# Design review: an antibody Fv against an ABM domain-containing protein

The target is an ABM domain-containing protein from a Chloroflexota bacterium.

Target sequence: MTQPTAPVLLLTAWHLPRVRSMPRAFWLARRLDRDGRAAPGCVRMHRWISRRSVLLTSWWESRDAALAWRASSTFRELDERLRAIDGVEARVELRGGEDAES

The binder is an antibody Fv, one heavy and one light variable domain, numbered sequentially along each chain.

Starting binder sequence: VH: QVQLVQSGAEVKKPGASVKVSCRASGYTFTNNPISWVRQAPGQGLEWMGWILIILGFADYSQKLQGRVTMTTDTSTNTVYMELRTLQSDDTAVYYCAREVFVKDGGGYGITLDVWGQGTTVTVSS VL: DVVMTQSPLSLPVTLGQPASISCRSSQSLVNSSGVDMLNWFQQGPGQSPRRLIYKASTRASGVPDRFSGSGSGTDFTLKISRVEAEDVGVYYCMQTRPNRFTFGGGTKVEIK

This is the structural model for those sequences.
């Protein structure tokens, strides 16, 4: 009687100080979305845009797959360029995978 | 004992909106996404979209983008699907279904394990 | 979007005889763990769909062993080894590989 396990949820968010910075952030996040969908172990990826925030929600088949994506040169390059926007606040949250018991 | 119980039948005129509810019980509501699927009379199943309940984020089929909104109320373990600008070809039975991530055996899959009873929406002029 | 094509559209079968339903996808459904992300559902007359098969070949709990799923990549088959009266209805394949799921057009199984 195996319970369904939860996939690993990786949340990455960039909050910008000004709306005028959103076009650059949107372009970079679009590239992250495209490349993340192709990354090994990606189950789902969605890009969410609010007034001054970009959020990438993604589901990964394992914690290792999510962490490998976070460590990839593609993610690190684009994240670095997003963080170079003056005053940006960035957050990363990883949920599930090892918590199948919850 | 996992259950999805949907609201009752609706009759609407073209141009109106409908909001169907789906109440979940028997599991931790935020652990699983919910998909919505519809079936026009005599037709096949059509996937409409899904909602990631823990975050309240939804994504929709390309066909329905702009006309559908899915929301949640975590205090009542309920998902809502609202379809706007109804037309006669939106006449269908609307189902909610629980999405599960299954990892039995040698790898993972995604499936729809529990379905609601369906809600008939009739759009007539 | 991934297109799922089922054949036949209608399948009249004699009780006790086998039935075979084909499902083809426009893209490979294999995920990174080597699993084909294909599901089969059964919908009896006036009923909600119920799950039969997931991961292409894994029977859901409570599904009789006369149902089996096979195939990989883009070509999949559902077999019923001996059709019983309760098996009448419409069978759908569904892929869950990309972000947006899609169903096949359905195969109506009827008793001759």
């Amino acid at each position: 009687m195996t319970q369904p396990t939860a996939p690993v949820l990786l949340l990455t968010a960039w909050h910008l100080p000004r709306v005028r910075s959103m076009p650059r952030a949107f372009w970079l996040a679009r590239r992250l979305d495209r490349d993340g969908r192709a990354a090994p172990g990606c189950v789902r990826m969605h890009r969410w845009i609010s007034r001054r925030s970009v959020l990438l929600t993604s589901w990964w088949e394992s914690r290792d797959a999510a962490l490998a994506w976070r460590a990839s040169s593609t993610f690190r390059e684009l994240d670095e360029r997003l963080r170079a926007i003056d005053g940006v606040e960035a957050r990363v949250e990883l949920r599930g995978g090892e918590d199948a018991e919850s | 004992q996992v259950q999805l119980v949907q609201s009752g039948a609706e009759v609407k005129k073209p141009g109106a909106s409908v909001k169907v509810s789906c109440r979940a019980s028997g599991y931790t509501f935020t652990n699983n996404p919910i998909s919505w699927v519809r079936q026009a009379p005599g037709q096949g199943l059509e996937w409409m979209g899904w909602i990631l309940i823990i975050l309240g984020f939804a994504d929709y089929s390309q066909k329905l983008q702009g006309r559908v909104t899915m929301t949640t109320d975590t205090s009542t373990n309920t998902v809502y699907m609202e379809l706007r600008t109804l037309q006669s070809d939106d006449t269908a039975v609307y189902y909610c279904a629980r999405e599960v991530f299954v990892k039995d055996g040698g790898g993972y899959g995604i499936t729809l394990d529990v379905w609601g009873q369906g809600t008939t929406v009739t759009v007539s002029s | 979007d991934v297109v799922m094509t089922q054949s036949p559209l209608s399948l009249p079968v004699t009780l006790g005889q086998p039935a075979s339903i084909s499902c083809r996808s426009s893209q490979s459904l294999v995920n990174s763990s080597g699993v084909d992300m294909l599901n089969w559902f059964q919908q009896g007359p006036g009923q909600s769909p119920r799950r039969l098969i997931y991961k292409a070949s894994t029977r859901a709990s409570g599904v009789p062993d006369r149902f089996s799923g096979s195939g990989s990549g883009t070509d999949f088959t559902l077999k019923i080894s001996r059709v019983e009266a309760e098996d009448v209805g419409v069978y759908y394949c569904m892929q869950t590989r990309p972000n947006r799921f899609t169903f096949g057009g359905g195969t109506k199984v009827e008793i001759k």

Every structure and every outcome below comes from computer prediction; no assay has measured any of it.

The site is a strand surface rich in large side chains (target Leu9, Leu11, Val43, Arg44, His46, Trp48, Leu55, Trp59), edged by loops around target Thr5 to Pro7, Gly41 and Glu61. In the starting model, heavy CDR-H2 lies over the hydrophobic strands: Leu52 meets target Trp59, Leu55 meets Leu11, and Phe57 meets Trp48 and Leu55. In CDR-H3, heavy Glu99 forms a salt bridge with target Arg44, while Phe101 and Tyr108 reach the loops. The light chain adds Ser32 near target Gly41, and Asn99 and Phe101 near Met45, His46 and Arg44.

## Step 1: heavy Lys103→Asn

Heavy Lys103 sits in CDR-H3, where it makes only slight contact with target Thr5 and Glu61. The mutation replaces a long, positively charged side chain with a short, neutral one.

Computationally, the binder carrying Lys103→Asn is predicted to bind unfavorably compared with the template, which stays unchanged. The model gives no reliable placement for Asn103, so contacts cannot explain the result. Loss of a positive charge near acidic Glu61 may contribute.

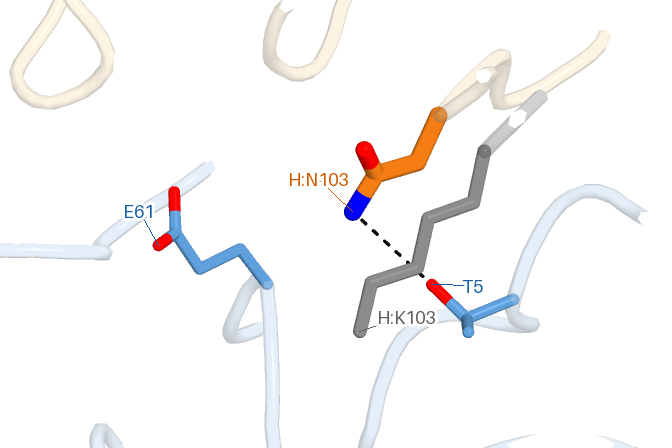
Heavy Lys103→Asn, with the old side chain in gray, the new one in orange and target Thr5 and Glu61 in blue. Throughout, dashed lines are the polar contacts of just the one model drawn; some don't hold up in repeat predictions, and the text doesn't count them.

## Step 2: light Ser32→Arg

Light Ser32, in CDR-L1, hydrogen-bonds through its side chain to the backbone of target Gly41. Arginine is much larger and positively charged.

Put simply, Ser32→Arg is predicted to make this binder stick to the target less tightly, and the template keeps serine. Arg32 has no dependable modelled position. A bulky side chain may simply suit this spot poorly, where a small polar one already fits.

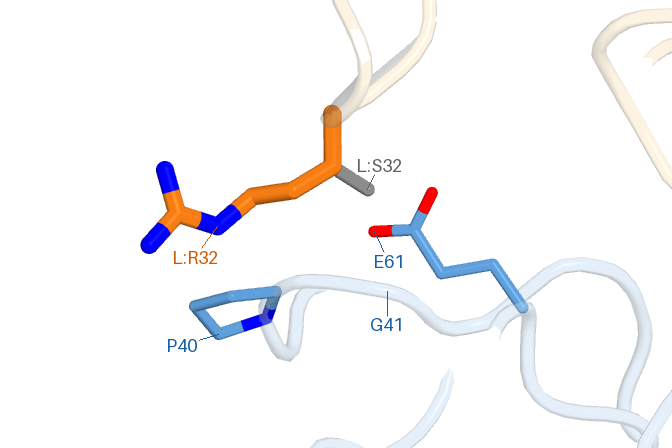
Light Ser32→Arg, laid onto the earlier design's pose, with target Pro40, Gly41 and Glu61.

## Step 3: heavy Lys103→Tyr

This mutation returns to heavy Lys103, still lightly touching target Thr5 and Glu61. Tyrosine offers an aromatic ring and a hydroxyl, but no positive charge.

In the presence of Lys103→Tyr, predicted binding to the target appears diminished, so lysine remains in the template. Again the new side chain cannot be placed with confidence. Asparagine and tyrosine differ greatly in size yet share the lack of charge, which hints that lysine's charge matters here.

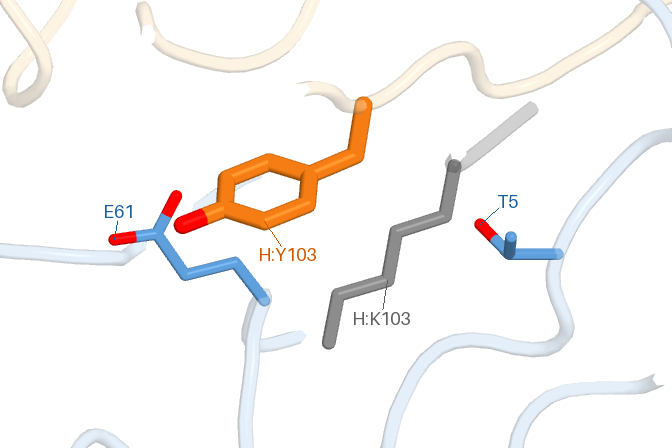
Heavy Lys103→Tyr, with target Thr5 and Glu61.

## Step 4: heavy Leu52→Ile

Heavy Leu52, in CDR-H2, rests against target Trp59. Isoleucine is equally hydrophobic but branches closer to the backbone.

Our model estimates that Leu52→Ile boosts binding, and by a large margin; the mutation enters the template. Ile52 now touches target Trp48 as well as Trp59. Elsewhere, heavy Lys103 gains a salt bridge with target Glu61, and the backbone of heavy Tyr108 gains a hydrogen bond to the same residue. The likely reason is a better hydrophobic fit between the two tryptophans, though the distant gains may matter too.

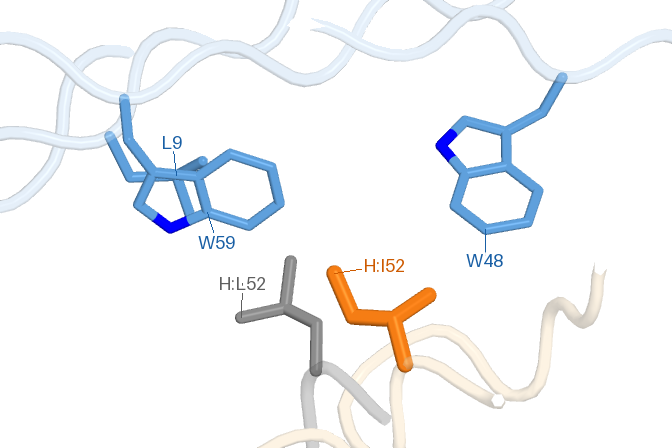
Heavy Leu52→Ile, with target Leu9, Trp48 and Trp59.

## Step 5: heavy Tyr108→Leu

Heavy Tyr108, in CDR-H3, does several jobs. Its side chain hydrogen-bonds to the backbone of target Thr5 and Ala6 and lies against Ala6, Pro7, Val43 and Glu61, while its own backbone hydrogen-bonds to Glu61. Leucine keeps the hydrophobic character but has no hydroxyl.

Computationally, the binder carrying Tyr108→Leu is expected to bind unfavorably compared with the template, which keeps tyrosine. Leu108 still meets Pro7, Val43 and Glu61 and retains the backbone hydrogen bond, but the side-chain hydrogen bonds are gone, as is the Lys103 salt bridge. Losing polar contacts is the probable cause.

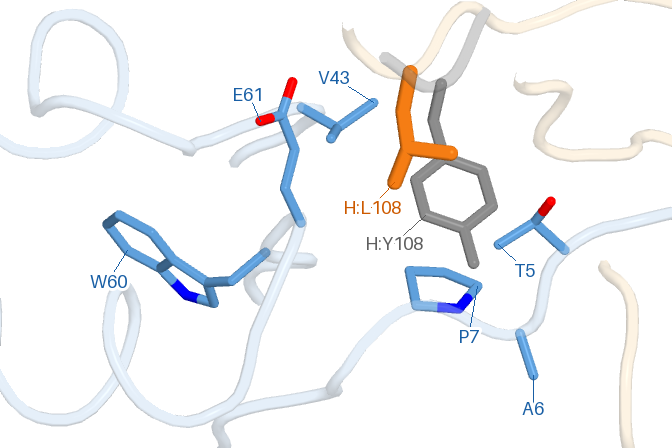
Heavy Tyr108→Leu, with target Thr5, Ala6, Pro7, Val43, Trp60 and Glu61.

## Step 6: light Ser33→Thr

Light Ser33, in CDR-L1, hydrogen-bonds to target Glu61 and lies against it. Threonine keeps the hydroxyl and adds a methyl group.

Put simply, Ser33→Thr is predicted to make this binder stick to the target less tightly, and it is not carried forward. Thr33 touches Gly41 and Glu61 but loses the hydrogen bond. Heavy Lys103 and the Tyr108 backbone also lose their links to Glu61, while light Ser32 trades the backbone of Cys42 for that of Arg37. The extra methyl may disturb a tight polar cluster around Glu61.

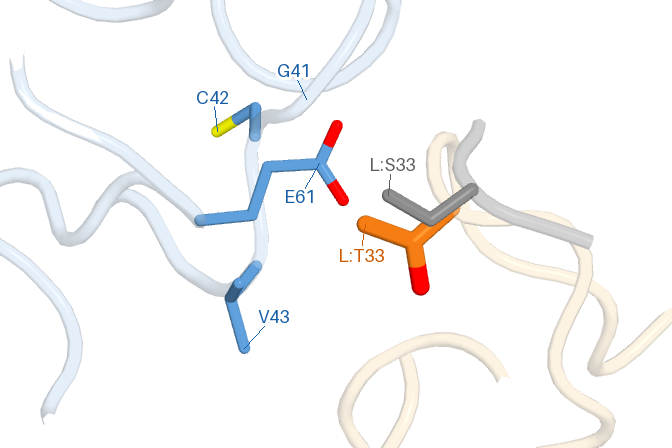
Light Ser33→Thr, with target Gly41, Cys42, Val43 and Glu61.

## Step 7: light Phe101→Ala

Light Phe101, in CDR-L3, lies against target Arg44. Alanine removes nearly all of that side chain.

In the presence of Phe101→Ala, predicted binding to the target appears greatly diminished, and the template keeps phenylalanine. Ala101 makes no lasting contact, and the whole binding pose shifts. Heavy Trp50 loses target His46 and Trp48, and heavy Ile52 loses Trp48; new contacts by heavy Leu55 and Phe57 do not compensate. Alanine is probably too small to fill the space beside Arg44.

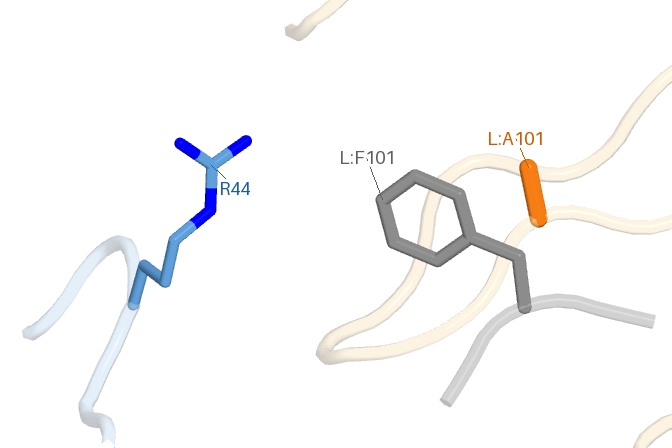
Light Phe101→Ala, with target Arg44.

## Step 8: heavy Glu99→Pro

Heavy Glu99, in CDR-H3, holds target Arg44 through a salt bridge. Proline has no charge and restricts the backbone.

Our model estimates that Glu99→Pro strongly diminishes binding, so glutamate stays. Pro99 cannot be placed reliably. Losing the negative charge opposite Arg44 is a likely cause, but proline's rigidity could contribute, and this mutation cannot separate the two.

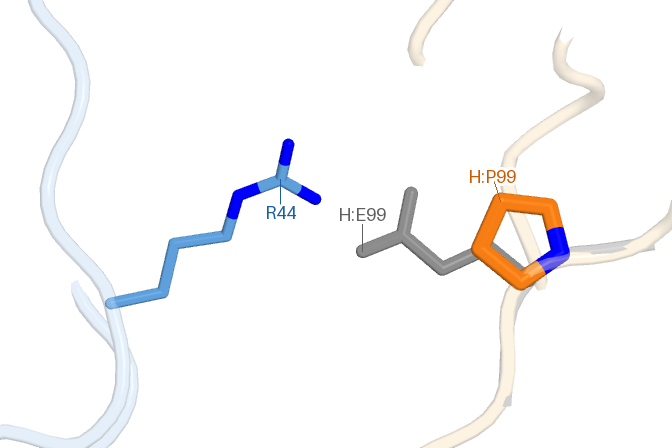
Heavy Glu99→Pro, laid onto the earlier design's pose, with target Arg44.

## Step 9: heavy Ile52→Met

Heavy Ile52 touches target Trp48 and Trp59. Methionine is also hydrophobic, but longer, more flexible and unbranched.

Computationally, the binder carrying Ile52→Met is predicted to bind unfavorably compared with the template, which retains isoleucine. Met52 keeps Trp59 but loses Trp48, and the pose shifts: heavy Trp50 also leaves Trp48, and heavy Phe101 exchanges Trp59 for Ala6. Like leucine before it, methionine lacks the branch next to the backbone, which may be what suits this spot.

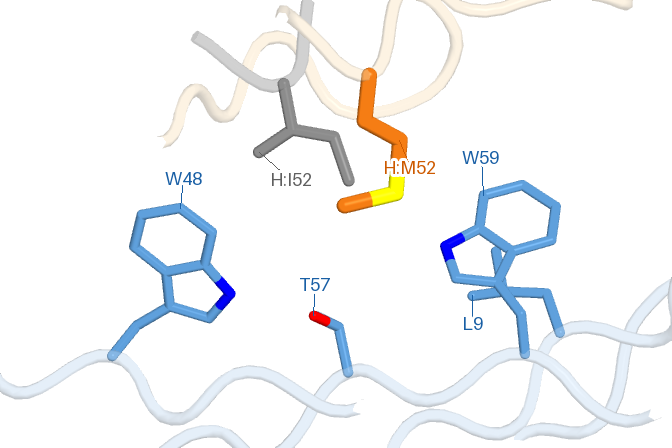
Heavy Ile52→Met, with target Leu9, Trp48, Thr57 and Trp59.

## Step 10: light Phe101→Gln

Light Phe101 again faces target Arg44. Glutamine is polar and not aromatic, but far larger than alanine.

Put simply, Phe101→Gln is predicted to make this binder stick to the target just as before; phenylalanine is kept. Gln101 has only a faint contact with Arg44. Set beside the alanine result, this suggests that some side-chain bulk matters more here than an aromatic ring.

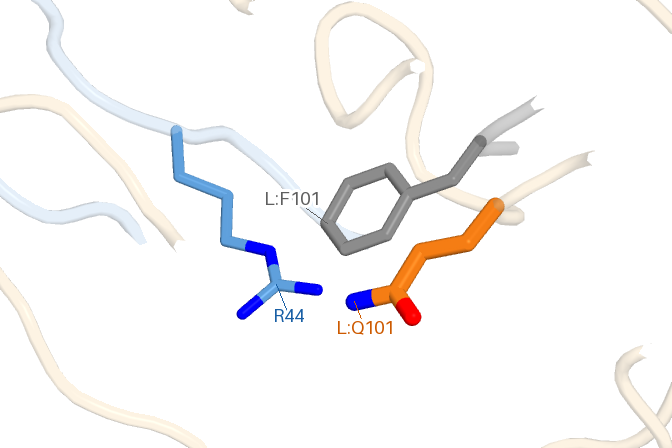
Light Phe101→Gln, with target Arg44.

## Step 11: heavy Phe57→Leu

Heavy Phe57, in CDR-H2, rests against target Trp48 and Leu55. Leucine is smaller, still hydrophobic and not aromatic.

In the presence of Phe57→Leu, predicted binding to the target appears enhanced, and leucine joins the template. Leu57 keeps Trp48 but gives up Leu55. The contact list does not account for the gain; a smaller side chain may simply fit better against Trp48.

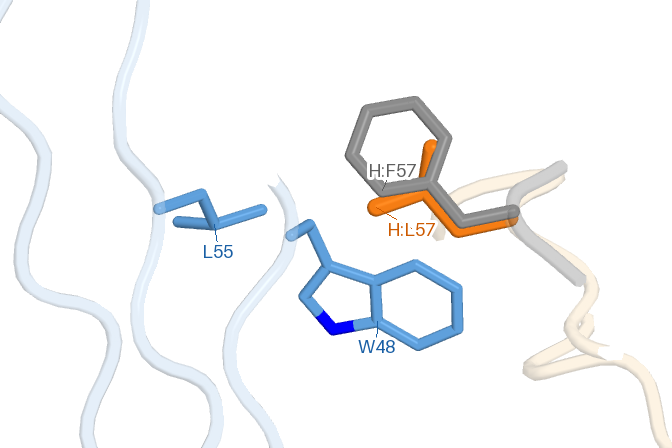
Heavy Phe57→Leu, with target Trp48 and Leu55.

## Step 12: light Ser32→Arg

The earlier arginine mutation is tried again on the changed template, where light Ser32 hydrogen-bonds to the backbone of target Ala39 and Cys42.

Our model estimates that Ser32→Arg diminishes binding, and serine stays. This time Arg32 is placed: it hydrogen-bonds to the backbone of Ala38 and lies against Ala38 and Pro40. More contact surface does not help, perhaps because the large charged side chain displaces serine's compact hydrogen bonding.

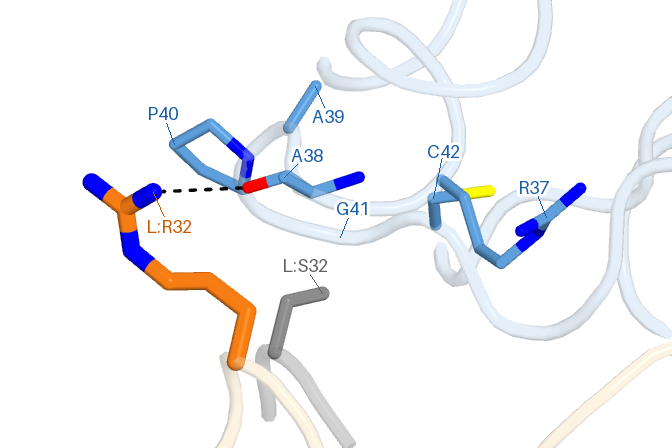
Light Ser32→Arg, with target Arg37, Ala38, Ala39, Pro40, Gly41 and Cys42.

## Step 13: heavy Leu57→Ile

Heavy Leu57 lies against target Trp48. Isoleucine has the same size and hydrophobicity, with a different branching point.

Computationally, the binder carrying Leu57→Ile is expected to bind unfavorably compared with the template, which keeps leucine. Ile57 only grazes Trp48 and Leu55. Shape, rather than hydrophobicity, is the probable difference.

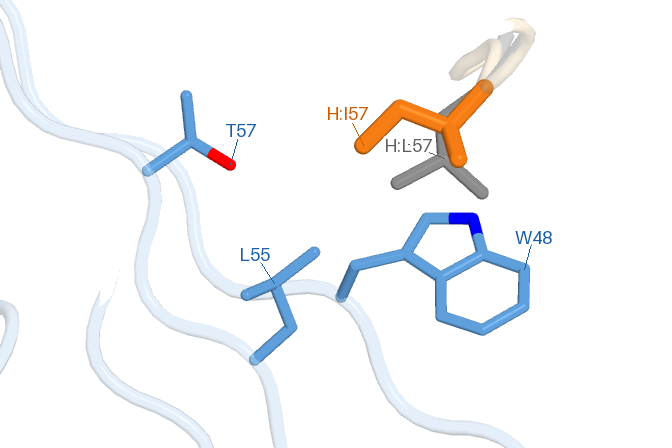
Heavy Leu57→Ile, with target Trp48, Leu55 and Thr57.

## Step 14: heavy Ala58→Tyr

Heavy Ala58, in CDR-H2, has marginal contact with target Trp48. Tyrosine adds a large aromatic side chain.

Put simply, Ala58→Tyr is predicted to make this binder stick to the target about as tightly as before, and alanine is kept. Tyr58 touches Trp48 no more firmly than alanine does, while light Ser32 loses its hydrogen bond to Cys42 and light Ser33 its bond to Glu61. The added bulk apparently finds little to hold.

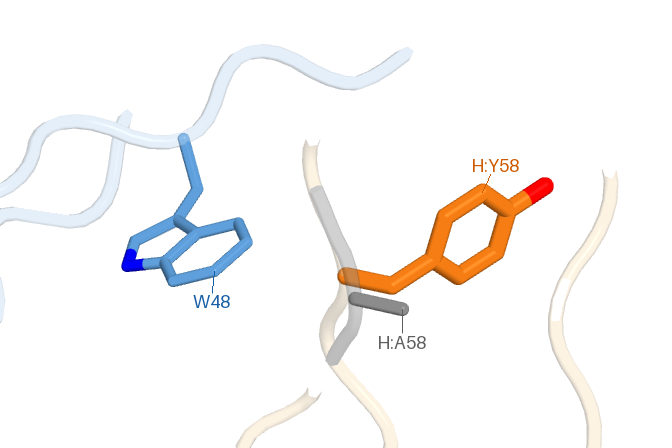
Heavy Ala58→Tyr, with target Trp48.

## Step 15: heavy Ile54→Phe

Heavy Ile54, in CDR-H2, lies near target Arg95 with little contact. Phenylalanine is larger and aromatic.

In the presence of Ile54→Phe, predicted binding to the target appears enhanced, and the mutation enters the template. Phe54 now rests on target Leu9. Other contacts disappear: heavy Leu55 with Leu11, heavy Ile110 with Val43, and light Ser33 with Glu61. The new hydrophobic contact is the likeliest source of the gain.

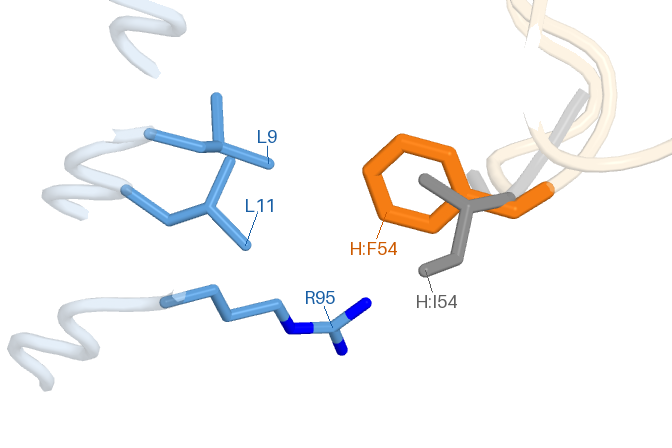
Heavy Ile54→Phe, with target Leu9, Leu11 and Arg95.

## The final design

The best design overall carries heavy Leu52→Ile + Phe57→Leu + Ile54→Phe, and is predicted to bind far better than the start.

Final binder sequence: VH: QVQLVQSGAEVKKPGASVKVSCRASGYTFTNNPISWVRQAPGQGLEWMGWIIIFLGLADYSQKLQGRVTMTTDTSTNTVYMELRTLQSDDTAVYYCAREVFVKDGGGYGITLDVWGQGTTVTVSS VL: DVVMTQSPLSLPVTLGQPASISCRSSQSLVNSSGVDMLNWFQQGPGQSPRRLIYKASTRASGVPDRFSGSGSGTDFTLKISRVEAEDVGVYYCMQTRPNRFTFGGGTKVEIK

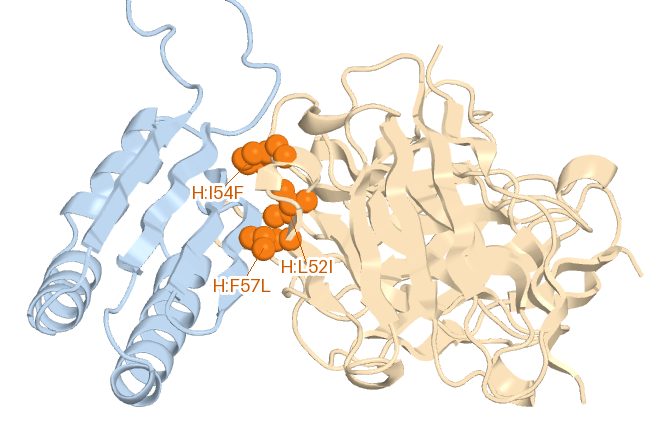
The whole final complex, with the target in pale blue, the binder in pale orange and the side chains that differ from the start as orange spheres.

## What this target wants from a binder

The predictions favor a hydrophobic heavy CDR-H2 shaped to the target's strands. Position 52 favors isoleucine against Trp48 and Trp59, over leucine or methionine. Position 57 favors leucine against Trp48, over phenylalanine or isoleucine. Position 54 favors phenylalanine, which reaches Leu9. Hydrophobicity alone is not enough; shape decides between close relatives. Bulk at position 58 brings no predicted benefit.

In CDR-H3, charges should oppose the target's: Glu99 facing Arg44, and Lys103 facing Glu61. The case for Glu99 rests on a proline swap alone, so it remains tentative. Tyr108 is best kept for its combined polar and hydrophobic contacts.

In the light chain, small serines at 32 and 33 suit the region around Gly41 and Glu61; arginine at 32 and even threonine at 33 are predicted to cost binding. Position 101 needs a side chain of some size beside Arg44: phenylalanine and glutamine look equivalent, while alanine is best avoided.